Designing a nanobody against ribosomal protein bS6c

The target is bS6c, a protein of the small ribosomal subunit from Florideophyceae red algae. Its site consists mainly of strands bearing hydrophobic and charged side chains, with a neighboring loop.

Target sequence: MNLNQYEIIYILKPDVTEAVNLELVNSYKSLLKKNGGQNIVVQHRGRRHLSYNISQYYDGIYVQVNYESNGSLVGIIEKSMRFNENILRYLTVKKS

Starting nanobody: EVQLVESGGGLVQAGGSLRLSCVASGITIDHFGQAWYRQPPGNERDWVATITIFSRSYADSVKGRFTVSRDNAKNTLYLQMNSLEPEDTATYYCWDAFLKIWGQGTLVTVSS

Both chains are numbered sequentially, without an antibody numbering scheme. All structures here are computed, and all binding outcomes are predictions drawn from them. Each round alters the baseline, the best binder so far.

Round 1 replaces F with L at position 54 and R with Y at 56, both in CDR2. F54 packs against target I9, R45 and Q64, while R56 has no steady partner. The pair is predicted to undermine the interaction. L54 keeps the same neighbors and Y56 only grazes target K95, so the contacts offer little explanation.

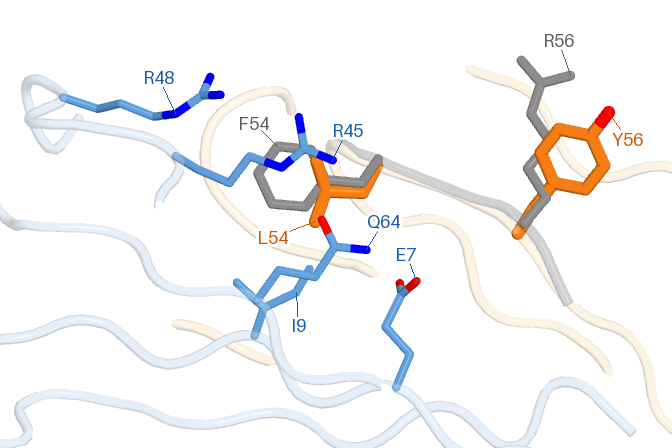
L54 and Y56 near target I9, R45 and Q64, with old side chains gray, new ones orange and target residues blue. These views use one predicted model apiece and draw its polar contacts as dashes; the text follows the consensus of the predictions, so the two can differ.

Round 2 changes T to S at position 50 in CDR2, which brushes target V93, and F to M at 54. Together they are a large setback for predicted binding. No reliable pose emerges. Both trials at 54 remove an aromatic ring, which may matter, though neither isolates it.

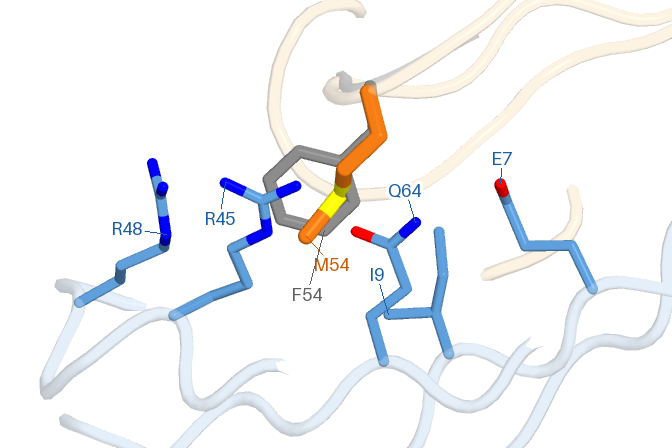
F to M at 54, beside target I9, R45 and Q64.

Round 3 changes G to E at position 33 in CDR1 and S to T at 57 in CDR2. G33 grazes target L91, and S57 hydrogen-bonds to the backbone of target K94. The complex is expected to form far less readily. Its pose is uncertain, perhaps because glutamate brings bulk and charge to a hydrophobic surface.

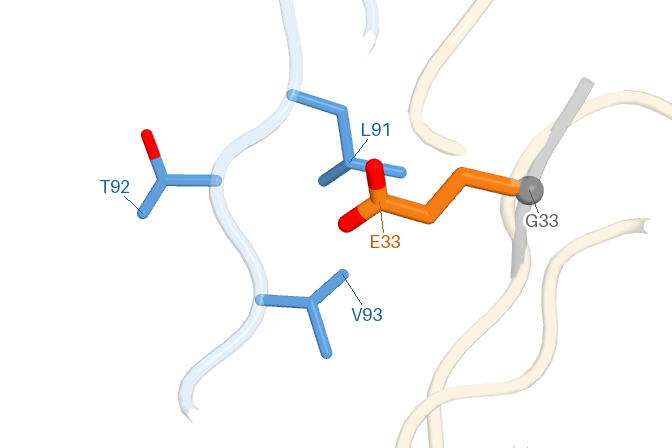
G to E at 33, overlaid on the earlier pose near target L91 and V93.

Round 4 changes S to Q at position 55 in CDR2 and F to D at 98 in CDR3. S55 hydrogen-bonds to target E7 and K95, while F98 lies against target I11, L50, Y52, I54 and R89. The variant is predicted to lower affinity. Q55 keeps only E7, D98 scarcely reaches R89, and the binder shifts. A small acid probably cannot replace the ring's broad packing.

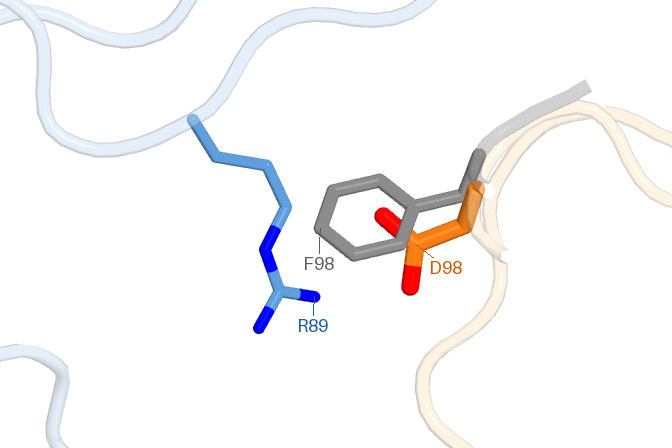
F to D at 98 near target R89, with the old binder overlaid on the new pose.

Round 5 changes T to P at position 28 and H to D at 31, both in CDR1. Each original residue hydrogen-bonds to target S51, and the H31 backbone also bonds to target Y62. The prediction is essentially unchanged binding, and the baseline stays. Both new residues only skim S51, but binder K100 gains contact with target R89, possibly compensating.

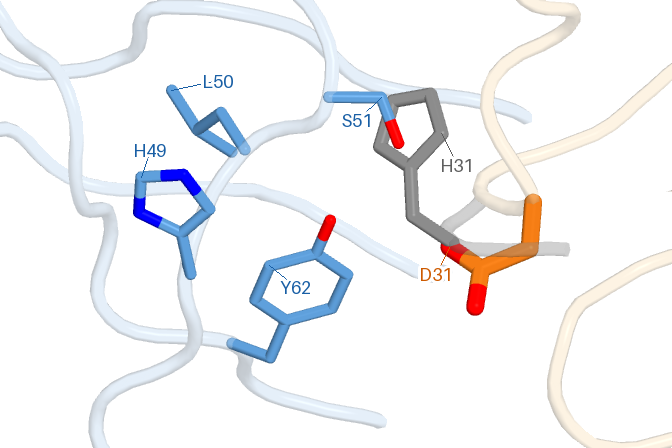
H to D at 31, near target S51 and Y62.

Round 6 changes F to P at position 98 alone, where the ring packs widely and the backbone bonds to target R89. The modeled binder grips less well. Proline only brushes target R89 and L91, and the pose moves. It has neither an aromatic surface nor a backbone NH, and either loss could matter.

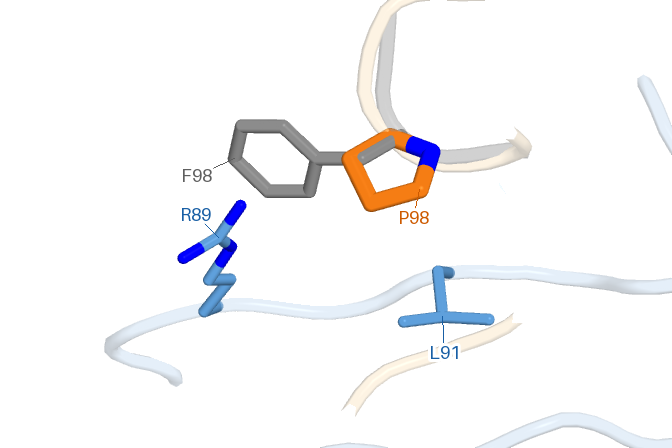
F to P at 98 near target R89 and L91, with the old binder overlaid on the new pose.

Round 7 changes I to L at position 27 in CDR1, which lightly touches target S51. The predicted interaction is reinforced, and this becomes the baseline. Leucine touches just as lightly, but binder T28 and H31 gain hydrogen bonds to the backbone of target S51 and L50, respectively. The benefit seems indirect, perhaps through the shape of CDR1.

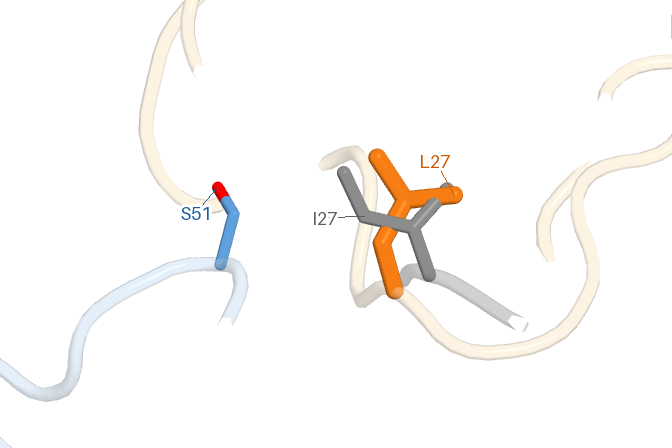
I to L at 27, beside target S51.

Round 8 changes F to M at position 32 in CDR1 and I to W at 53 in CDR2. F32 covers target I9, I11, R89, Y90 and L91, and I53 meets target R48 and Y62. The pair is a major setback for computed binding. M32 keeps its partners, but W53 loses Y62, and CDR1 sheds hydrogen bonds. Tryptophan may be too bulky here.

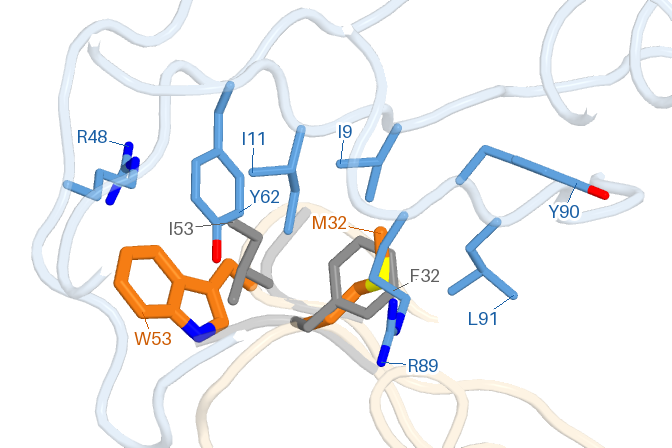
M32 and W53 among target I9, I11, R48, Y62 and L91.

Round 9 changes H to L at position 31 and S to N at 57. H31 now bonds to the backbone of target H49 and L50, and S57 to that of K94. The complex should form less readily, according to the prediction. L31 packs against target L50 and N57 bonds to target K95, but those backbone bonds vanish, along with binder T28's bonds to target S51. These losses may outweigh the gains.

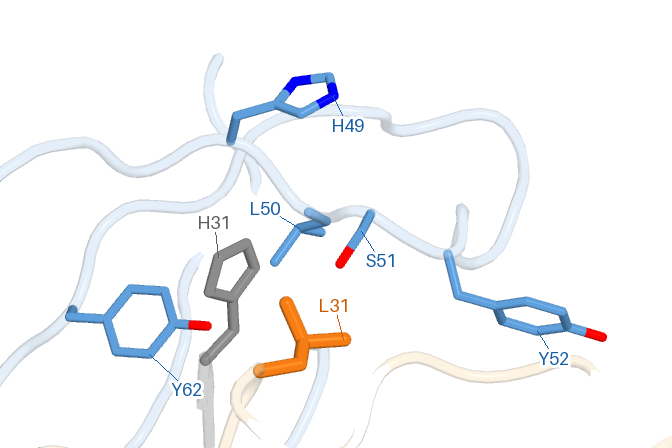
H to L at 31, near target H49, L50 and S51.

Round 10 changes T to R at position 28, whose backbone bonds to target S51, and F to M at 32, over target I9, I11 and L91. Predicted affinity falls. M32 again keeps its neighbors, while R28 loses the S51 bonds, suggesting a disturbed fit against the target loop.

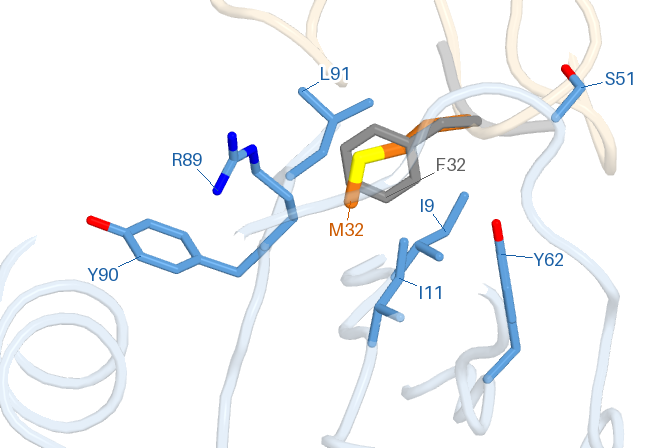
F to M at 32, near target I9, I11 and L91.

Round 11 changes G to V at position 26 in CDR1 and T to H at 50. The originals graze target Y52 and V93, respectively. The prediction is sharply reduced binding. H50 packs against V93, but V26 has no steady contact, and CDR1 loses bonds to target S51 and Y62. Either larger residue could be displacing that loop.

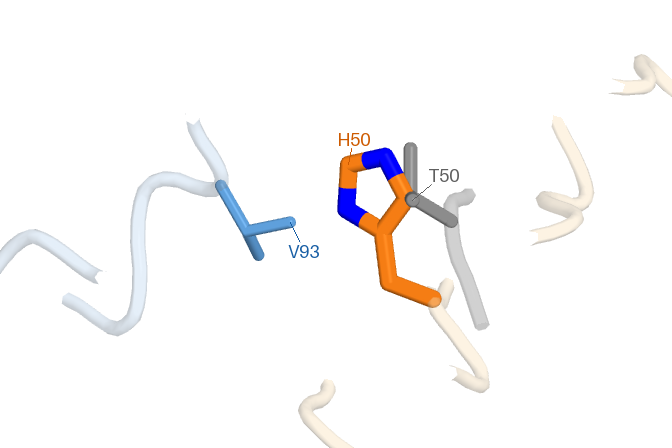
T to H at 50, beside target V93.

Round 12 changes F to L at position 32 and F to W at 98. Both rings pack broadly, sharing target I11 and R89. The modeled binder grips better, and both replacements enter the baseline. L32 retains target I9, I11 and L91, and W98 only R89. Binder T28 loses its bonds to target S51, while CDR2 gains contacts with target V93 and K95. The pair may seat the binder better on the strands.

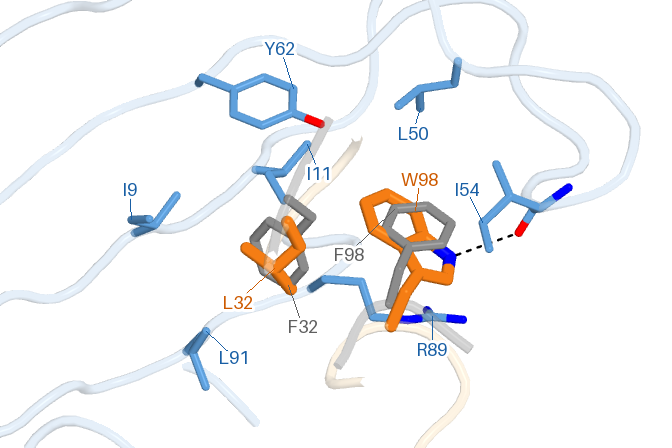
L32 and W98 among target I9, I11, R89 and L91.

Round 13 changes H to D at position 31, which by now only brushes target Y62. The predicted interaction is severely undermined. Yet D31 bonds to target S51, Y52 and Y62, so the contacts do not explain the result. Stripping water from a charged group may be costly in this baseline, although the same replacement was tolerated alongside P28 in round 5.

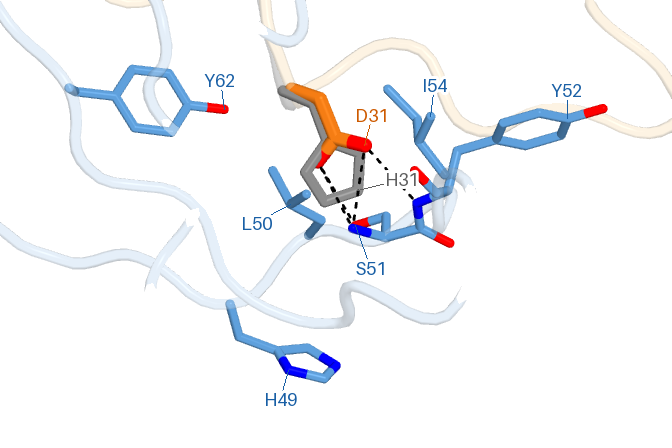
H to D at 31, near target S51, Y52 and Y62.

Round 14 changes G to A at position 33, next to target L91. This is a setback for predicted binding. Alanine packs against target L91 and V93, but binder L32 loses target I11. Even a methyl group may crowd this spot.

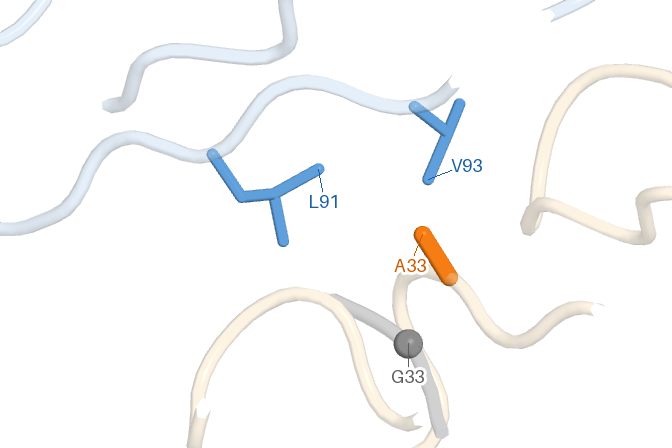
G to A at 33, beside target L91 and V93.

Round 15 changes L back to I at position 27, currently without a steady target contact. The complex is expected to form less readily. I27 reaches target Y52, but binder L32 again loses target I11, consistent with position 27 influencing how CDR1 sits.

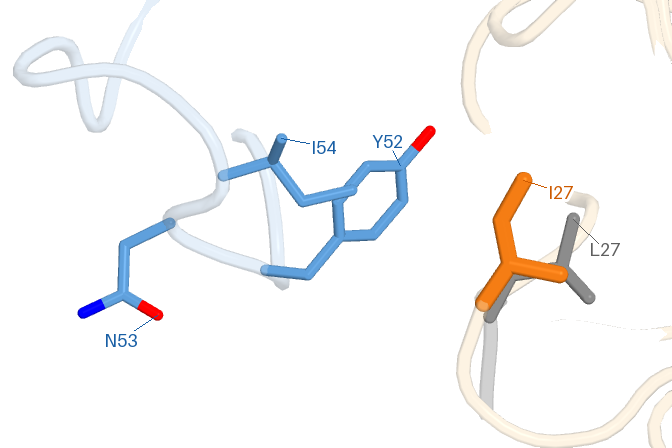
L to I at 27, near target Y52.

Round 16 changes G to T at position 33, by target L91, and I to V at 53, which packs against target Y62. Predicted affinity drops steeply. No dependable pose is found. Crowding at 33 would fit the earlier rounds, though shortening 53 may contribute.

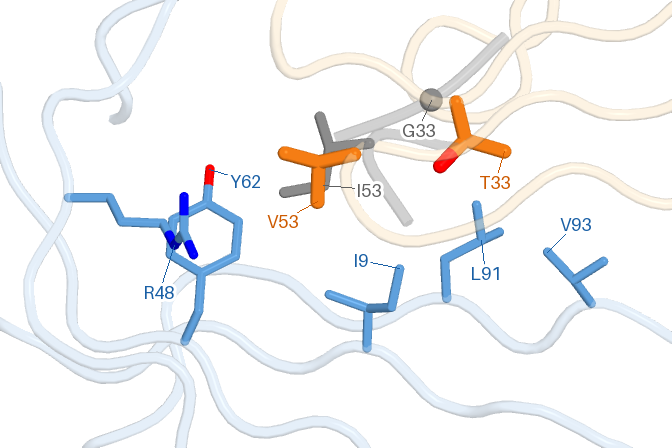
T33 and V53 near target Y62, L91 and V93.

Round 17 changes H to L at position 31, which grazes target Y62, and T to S at 50, which packs against target V93. The prediction is enhanced binding, and both are kept. L31 has no steady contact. S50 retains V93 and bonds to the backbone of target K94, while binder D30 engages target S51. These new bonds may explain the gain. Each replacement earlier appeared in a losing pair, so context evidently matters.

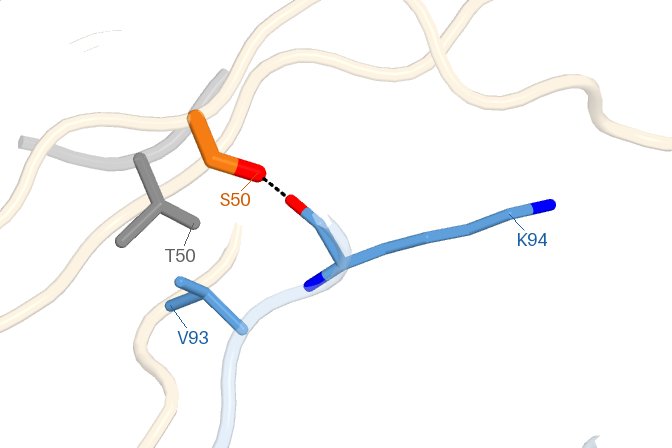
T to S at 50, beside target V93 and K94.

This last baseline is the best design, predicted to bind far better than the start, with a confidently modeled interface. It carries L27, L31, L32, S50 and W98.

Final nanobody: EVQLVESGGGLVQAGGSLRLSCVASGLTIDLLGQAWYRQPPGNERDWVASITIFSRSYADSVKGRFTVSRDNAKNTLYLQMNSLEPEDTATYYCWDAWLKIWGQGTLVTVSS

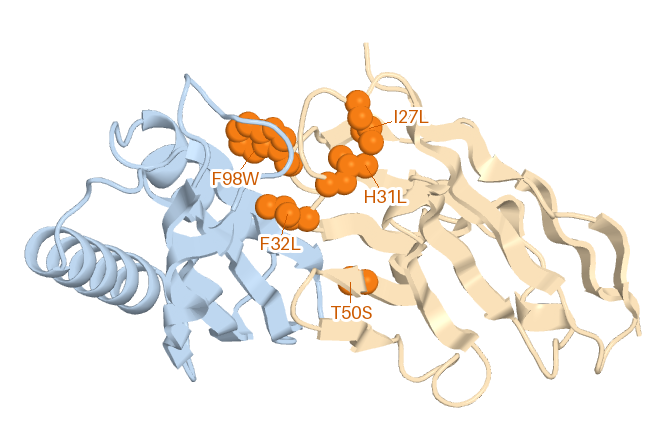
The final complex, with the target pale blue, the binder pale orange and changed side chains as orange spheres.

The predictions favor hydrophobic cover over the target's strands: binder L32 on I11 and L91, I53 on Y62, F54 on I9, R45, Y62 and Q64, and a large aromatic at 98 against R89. Around this, they favor small hydroxyl side chains at binder 50, 52, 55 and 57, bonding to target E7, K95 and the K94 backbone. In the final model, binder D30 holds target S51 and Y52, and binder K100 forms a salt bridge with target E78. Leucine is preferred to isoleucine at 27. The predictions argue against any side chain tried at 33, proline or aspartate at 98, and aspartate at 31 once L27, L32 and W98 are present. Less certainly, since these come from paired replacements, they discourage resizing 53 or removing the ring at 54.